# Fitting a nanobody to a charged site on BioD

How do you grip a surface where flexible, charged side chains sit among small hydrophobic patches? Burying a charge costs solvation energy, so a binder has to supply polar partners as it covers the nonpolar parts. That is the problem at this site on the ATP-dependent dethiobiotin synthetase BioD from Alphaproteobacteria.

Target sequence: MSEDSFKERVEKGWLVAERVFGERPPEGQENGLLSDMVMATAYADIWSRPGLGLRDRSLITCIVLAVQEHEKELRVHLRGLANQGVSRLEAEKMMMHISIYIGWPKALEARRIMTEVFDELKIS

Starting nanobody (VHH): QLQLVESGGGLVQAGGSMRLSCAASGTFSLLDLGWHRQAPGKQRELVAKIFYGSTTLDDSVKGRFTISRDNTKNTVYLQMNSLKVEDTAVYYCAAEYATPPGAEYWGQGTQVTVSS

This is the structural model for those sequences.
């Protein structure tokens, strides 16, 4: 893959990520190859694909992160979930629904994190 | 645009105390805030980081330094007690932005000099 083609995918990735999260980091604050690979692959190649909307992708992503107990990433994607218009009630029902499959400790922790994120965003 | 502004550095006697502040300006969502330091001729190293209620401190400063965060001001503080000559370094504020891939941002640094 040429460097110019890769740069184009990186930029596309940032545009897609901005649609998911509603914001983009300030210019000049991007970091290295790993950051670029995430933009080019996750967002430019996968999140951008038709047939599954950004809202559904955000729901799925939050569930996987809750199961894996990746707190930092879960907080990031819960902000994205809110940006996609998922309400607190819907997020609560998501946590309740997954509890019977992933177990109470993980579900309760994910719900606590969700509550904190939605409180920070002032979503009732 | 994000700006990280450090303050509070300077000259201090060994055994003394100093408090560093770092304010993040702009309308941005930040995950964690922290401090790194770089002594002359050495690599930059993590000193302290705070993520919500969770803190990480380098072993060399445990018991002497305390990190705290005021979320209403997006400001992080480093309280440095029982300072040693070895703590002499440029101290950099760092912040992680709340979007993937979690880009890190750096202040311009503040000099801390501990004299014997």
């Amino acid at each position: 893959m040429s460097e110019d083609s890769f740069k184009e995918r990186v930029e596309k990735g940032w545009l897609v990520a901005e649609r998911v999260f509603g914001e983009r980091p300030p210019e000049g604050q991007e970091n290295g190859l790993l950051s670029d690979m995430v933009m080019a692959t996750a967002y430019a190649d996968i999140w951008s694909r038709p047939g599954l909307g950004l809202r559904d992708r955000s729901l799925i992503t939050c569930i996987v992160l809750a199961v894996q107990e990746h707190e930092k990433e879960l907080r990031v994607h819960l902000r994205g979930l809110a940006n996609q218009g998922v309400s607190r009630l819907e997020a609560e029902k998501m946590m309740m629904h997954i509890s019977i499959y992933i177990g109470w400790p993980k579900a309760l922790e994910a719900r606590r994190i969700m509550t904190e994120v939605f409180d920070e965003l002032k979503i009732s | 645009q994000l700006q990280l502004v450090e303050s509070g550095g300077g000259l201090v006697q060994a055994g003394g105390s100093m408090r560093l502040s770092c304010a993040a300006s702009g309308t941005f969502s930040l995950l964690d805030l922290g401090w790194h330091r770089q002594a002359p001729g050495k690599q930059r190293e993590l000193v302290a980081k705070i993520f919500y209620g969770s803190t990480t401190l380098d072993d060399s400063v445990k018991g002497r330094f305390t990190i705290s965060r005021d979320n209403t001001k997006n400001t992080v503080y480093l309280q440095m007690n029982s300072l040693k000559v070895e703590d002499t370094a440029v101290y950099y504020c760092a912040a992680e932005y709340a979007t993937p891939p979690g880009a890190e941002y750096w202040g311009q640094g503040t000099q801390v000099t501990v004299s014997s």

Every structure and binding outcome here comes from computational prediction, with nothing measured. Numbering is sequential along each chain and follows no antibody scheme. Mutations are always in the nanobody, and each design is compared with its parent, the best design so far.

## 1. S29G, F51L and Y105F

In the starting design, S29 in CDR1 hydrogen-bonds to target R79. F51 in CDR2 lies against target E71, K72 and R75, and Y105 in CDR3 against target P25, P26 and Q29.

With all three mutated, predicted affinity is lower, and no reliable binding pose emerges. Each mutation removes a hydroxyl or an aromatic ring, but their effects cannot be separated.

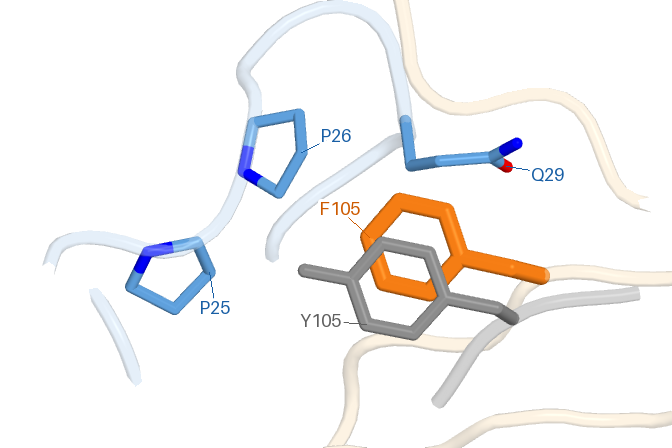
Y105F beside target P25, P26 and Q29, with the old side chain gray, the new one orange and target residues blue. In every panel, a dashed line is a polar contact in that particular model; the text goes by what most predictions agree on, which may be fewer bonds.

## 2. Y105Q

Glutamine replaces the tyrosine covering target P25, P26 and Q29. Predicted affinity is essentially unchanged, and the parent stays.

Q105 touches only target Q29, but the nanobody shifts, bringing its F28 against target R24 and P25 and its S29 backbone to target E23. These gains may offset the lost ring contacts.

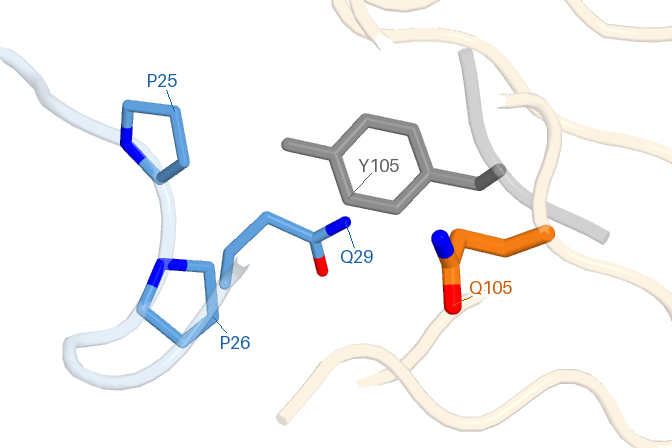
Y105Q with target P25, P26 and Q29.

## 3. Y97K

Y97 in CDR3 hydrogen-bonds to target E23 and rests against target E23 and P25. Lysine here lowers predicted affinity and leaves the pose uncertain. Although it could pair with a glutamate, a flexible amine is probably a poor substitute for a ring that both packs and positions a hydroxyl.

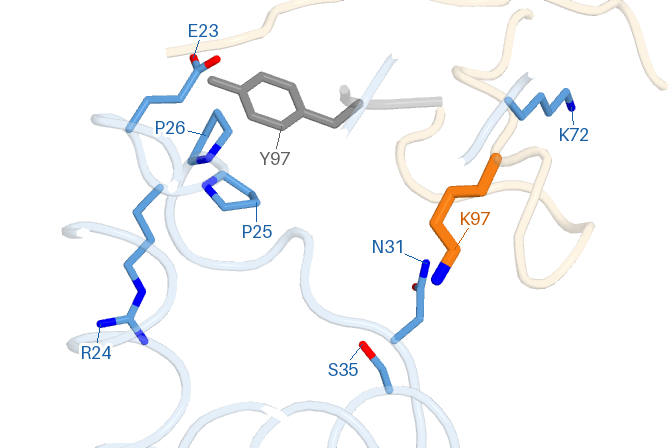
Y97K laid onto the parent's pose, near target E23, R24, P25 and P26.

## 4. L31M

This mutation puts methionine at a CDR1 position that touches target R75. The design has lower predicted affinity and cannot be placed with confidence. Both side chains are hydrophobic, so leucine's branched shape may be what matters.

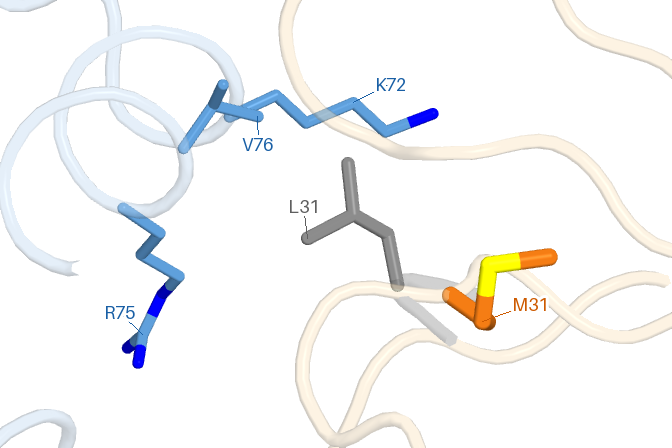
L31M overlaid on the parent's pose, with target K72, R75 and V76.

## 5. D32G, Y97R and P100Y

D32 in CDR1 forms a salt bridge with target K72. In CDR3, Y97 contacts target E23 and P25, while P100 sits against target F21, M39 and Y43.

Predicted affinity falls, and the model finds no convincing pose. Losing the carboxylate, losing the ring at 97 or loosening the loop at 100 could each contribute.

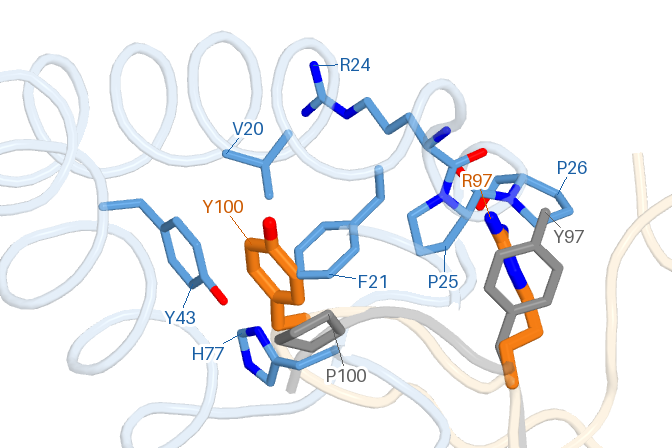
P100Y and Y97R on the parent's pose, with target residues including F21, P25 and Y43.

## 6. S29I, Y97W and P100G

The residues replaced are S29, which bonds to target R79, Y97, which bonds to target E23, and P100, which meets target F21, M39 and Y43.

The combination gives lower predicted affinity, with no dependable interface to inspect. Two hydroxyls disappear and glycine may make CDR3 floppier, but no single mutation can be blamed.

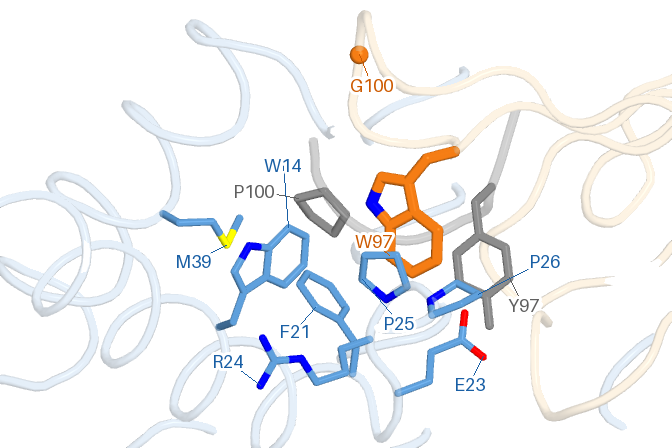
Y97W and P100G near target F21, E23, P25 and M39.

## 7. F28I

F28 in CDR1 leans on target P26. Predicted affinity is lower with isoleucine, and the binding geometry is unresolved. A side chain that branches next to the backbone may suit this part of the loop poorly.

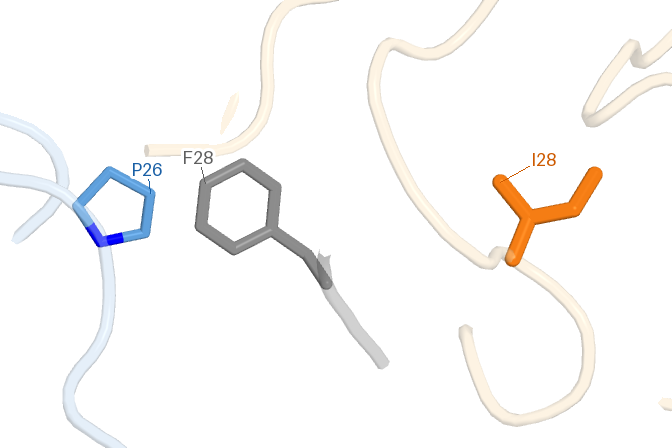
F28I superimposed on the parent's pose beside target P26.

## 8. F28P

Proline now replaces the same phenylalanine against target P26. Predicted affinity is higher, and this design becomes the parent.

P28 touches target E23 and P26. The pose shifts: the backbones of binder S29 and L30 hydrogen-bond to target E23, and L30 reaches target F21, although S29 loses its bond to target R79. An aromatic ring is evidently optional at 28, and proline may favor a loop shape that presents the neighboring backbone to the target.

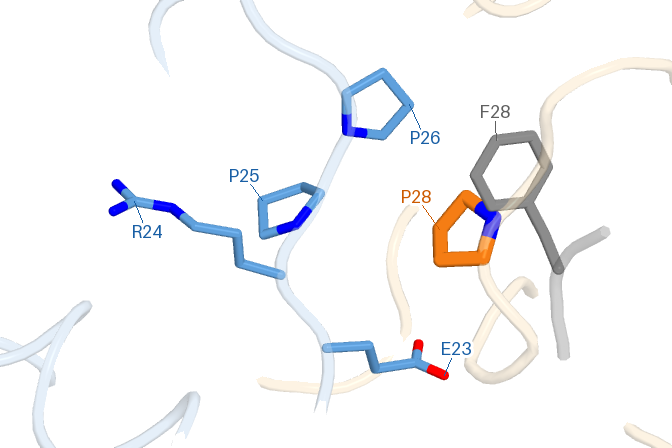
F28P with target E23, R24, P25 and P26.

## 9. Y52L

In the new parent, Y52 in CDR2 lies against target R79 and E120. Leucine raises predicted affinity and is carried forward with F28P.

L52 nestles against target R75, V117 and L121, and its backbone hydrogen-bonds to that arginine. Elsewhere, binder S29 regains its bond to target R79, and framework N71 bonds to target E120. A compact aliphatic side chain probably fits this nonpolar helical patch better than a long phenol.

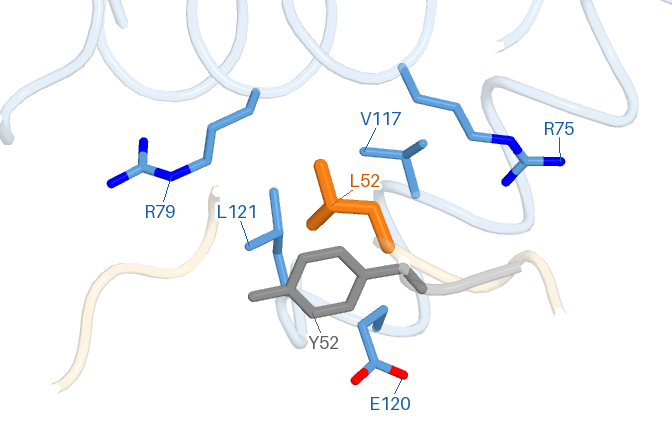
Y52L among target R75, R79, V117, E120 and L121.

## 10. S29D, D32K and P101H

S29 now hydrogen-bonds to target E23 and R79, D32 pairs with target K72, and the backbone of P101 in CDR3 bonds to target S35.

Predicted affinity is far lower, and no trustworthy pose remains. Repulsion is a plausible cause, since the design puts an acid near target E23 and a base near target K72, though neither change is tested alone.

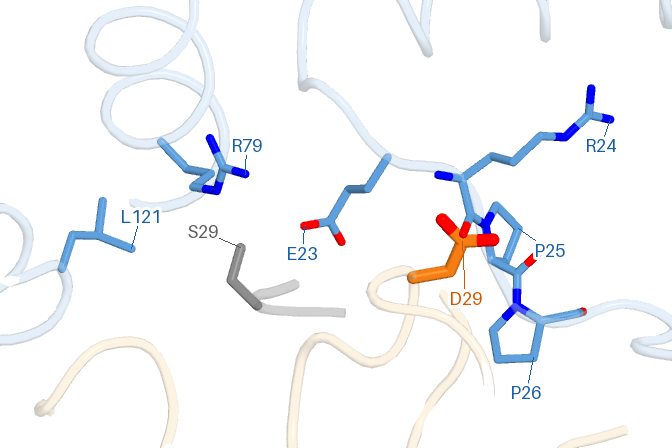
S29D placed on the parent's pose, with target residues including E23 and R79.

## 11. L30H, G53D and A98R

L30 in CDR1 sits among target F21, E23, V76 and R79. G53 in CDR2 only grazes target R75, E116 and E120, and A98 in CDR3 has marginal contact with target K72 and V76.

Predicted affinity drops steeply, with no clear docking arrangement. Histidine may disrupt nonpolar packing, while the two larger, charged replacements may crowd the interface or meet like charges.

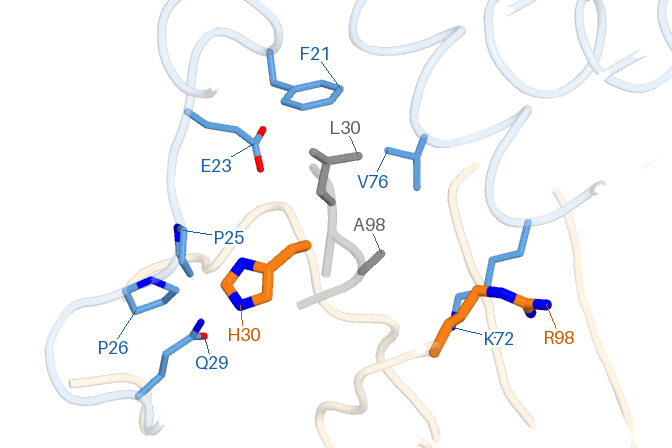
L30H and A98R on the parent's pose, near target F21, E23, K72 and V76.

## 12. L30N

Only the leucine contacting target F21, E23, V76 and R79 changes here. The result is a much lower predicted affinity and an uncertain pose. Asparagine is roughly leucine's shape but polar, which suggests that this spot needs a hydrophobic occupant.

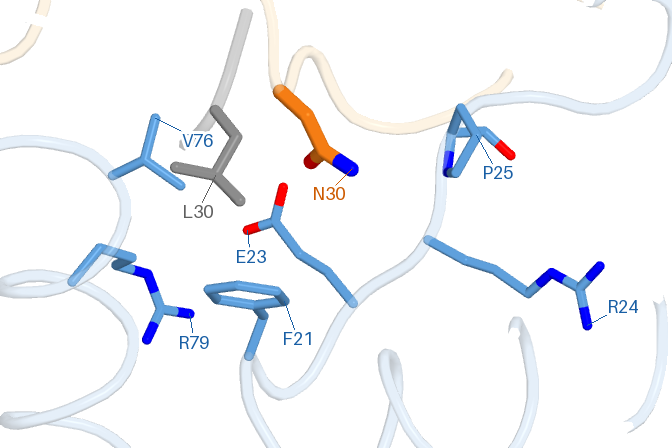
L30N laid onto the parent's pose among target F21, E23, V76 and R79.

## 13. P28F, S29I and A103R

P28 rests on target P26, and S29 hydrogen-bonds to target E23 and R79. A103 in CDR3 touches target E30 and shares a backbone hydrogen bond with it.

Together the mutations give higher predicted affinity, and all three join L52 in the new parent. The restored F28 still meets target P26. I29 keeps the backbone bond to target E23 and lies along target R79, perhaps using the arginine's nonpolar stem. R103 finds no lasting partner, and CDR3 loses some other contacts while its Y97 gains target P26. The contacts do not reveal which mutation is responsible.

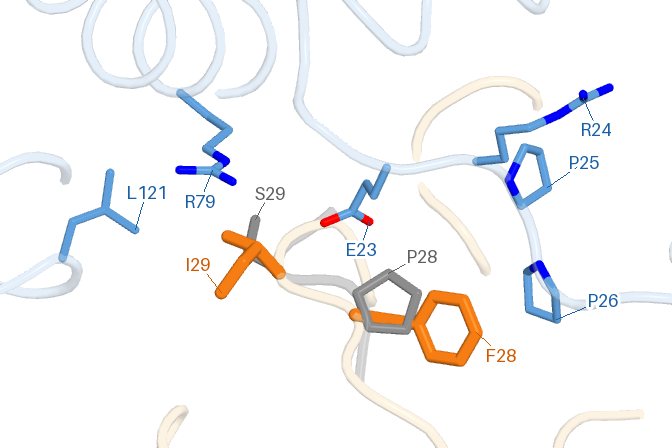
S29I and P28F with target residues including E23, P26 and R79.

## 14. L30V

Valine shortens the side chain lodged among target F21, E23, V76 and R79. Predicted affinity falls sharply, and the model cannot settle on a pose. Hydrophobicity alone seems insufficient, so leucine's reach or branching point probably matters too.

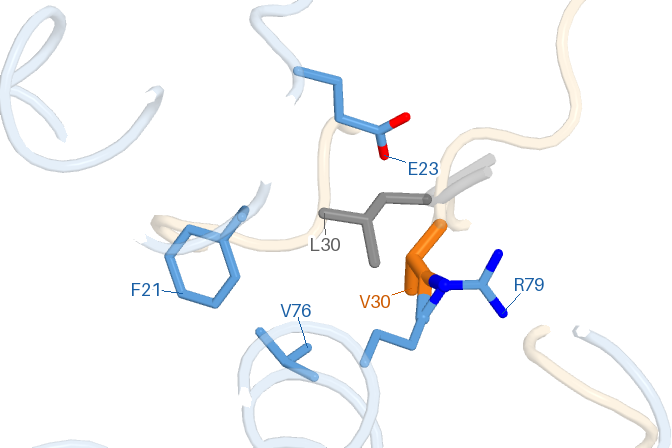
L30V with target F21, E23, V76 and R79.

## 15. L52Y

Tyrosine returns in place of the leucine against target R75, V117 and L121. This design is far lower in predicted affinity.

Y52 touches target R75 and hydrogen-bonds to target E120, but gives up the nonpolar pair. The nanobody also shifts, so its I29 loses the backbone bond to target E23 and its L30 leaves target F21. The new hydrogen bond apparently cannot repay these losses, consistent with design 9.

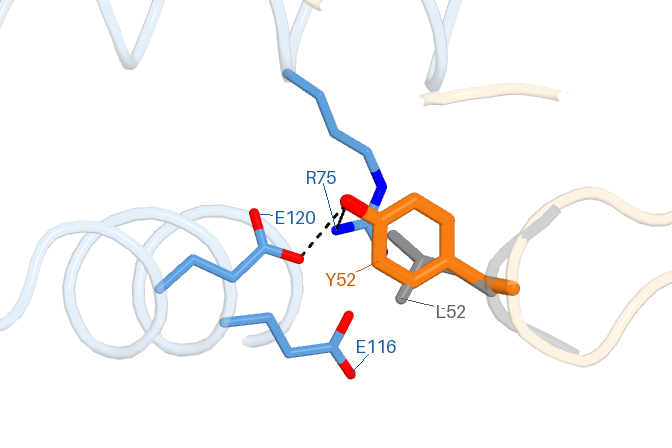
L52Y with the parent laid onto the new pose, beside target R75, E116 and E120.

## 16. E96T

E96 in CDR3 has no persistent target contact in this parent. With threonine, predicted affinity stays about level, and the mutation is not kept.

T96 likewise finds no partner, while binder N71 gains a bond to the backbone of target E120. The starting design's salt bridge from E96 to target K72 is already gone, which may explain the tolerance.

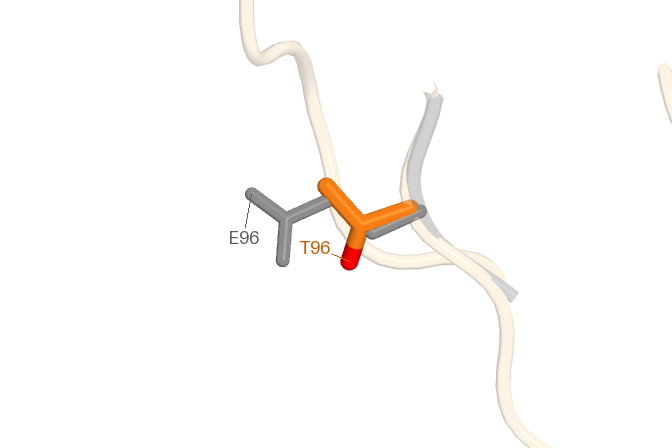
E96T, with no target residue close enough to be drawn.

## 17. L30E

Glutamate takes leucine's place among target F21, E23, V76 and R79. The loss in predicted affinity is large, and no credible pose is found. Despite the nearby arginine, a carboxylate would probably be costly to bury beside nonpolar groups and another acid.

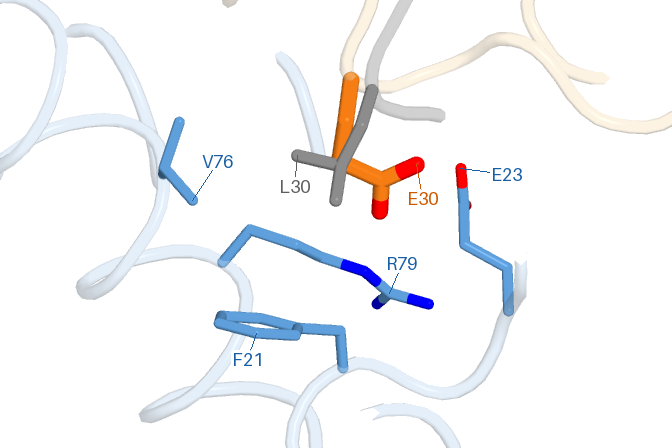
L30E overlaid on the parent's pose, with target F21, E23, V76 and R79.

## 18. I29V, L30S and G53L

I29 lies along target R79, L30 fills the space by target F21 and V76, and both bond to target E23 through their backbones. G53 skims target R75, E116 and E120.

Predicted affinity is much lower, with the nanobody's placement unresolved. Given the single mutations at 30, serine is a likely cause, though the other two may contribute.

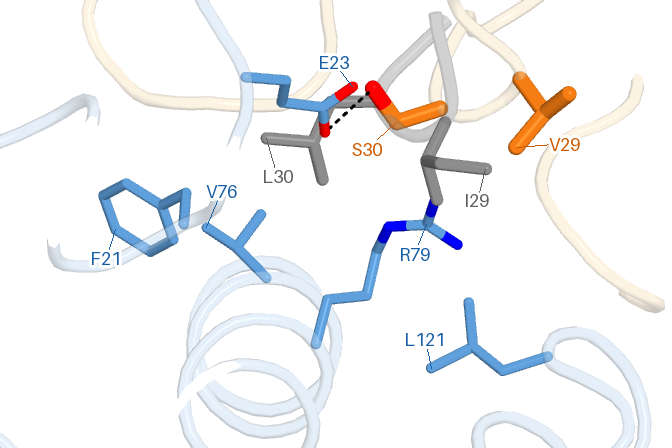
L30S and I29V near target F21, E23, V76, R79 and L121.

## 19. I29W, D32E and G53W

All three residues grow: I29 against target R79, D32 in its salt bridge with target K72, and G53 at the edge of target R75, E116 and E120.

The design has far lower predicted affinity and no well-defined pose. The tryptophans may not fit, and the longer acid may misalign the salt bridge, but these effects are not isolated.

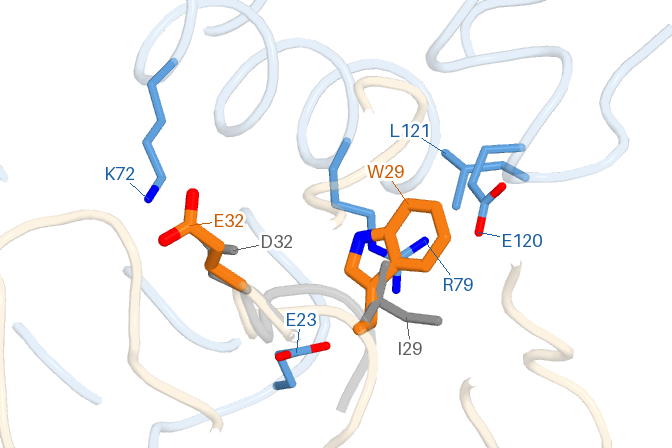
I29W and D32E on the parent's pose, with target residues including E23, K72 and R79.

## What the target wants from a binder

The best overall is design 13, which differs from the start by S29I, Y52L and A103R. Its predicted affinity is far higher than the start's, and its interface is modelled with moderate confidence.

Final sequence: QLQLVESGGGLVQAGGSMRLSCAASGTFILLDLGWHRQAPGKQRELVAKIFLGSTTLDDSVKGRFTISRDNTKNTVYLQMNSLKVEDTAVYYCAAEYATPPGREYWGQGTQVTVSS

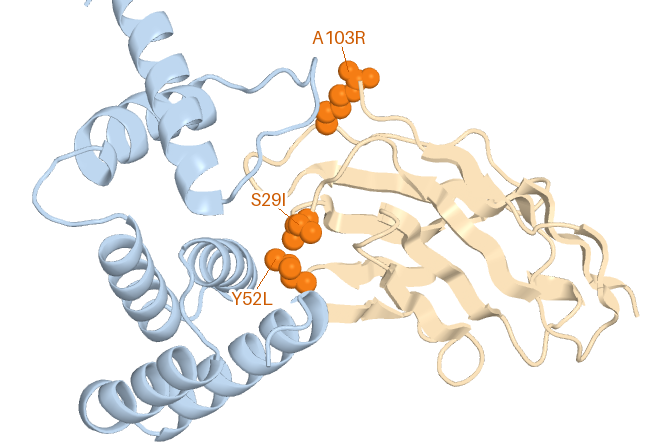
The final complex, with the target pale blue, the binder pale orange and side chains that differ from the start as orange spheres.

The predictions most clearly favor two binder leucines: L30 against target F21 and V76, and L52 against target V117 and L121. Each also touches a target arginine. Beside them, the CDR1 backbone at 29 and 30 hydrogen-bonds to target E23. Binder position 28 accepts phenylalanine or proline against target P26, and position 29 accepts serine or isoleucine.

Around that core, the favored design keeps Y97 on the target's E23 to P26 loop, F51 against target K72, R75 and V76, D32 paired with target K72, and P100 by target W14, N31 and S35. The case for binder F51, D32 and P100 is less direct, because they change only alongside other residues. Binder positions 96 and 105 each tolerate a polar replacement in the parent tested.

The predictions argue strongly against shorter, polar or acidic side chains at binder position 30 and tyrosine at 52, and also against isoleucine at 28, methionine at 31 and lysine at 97. More tentatively, they favor keeping position 53 small and avoiding like charges next to target E23 and K72.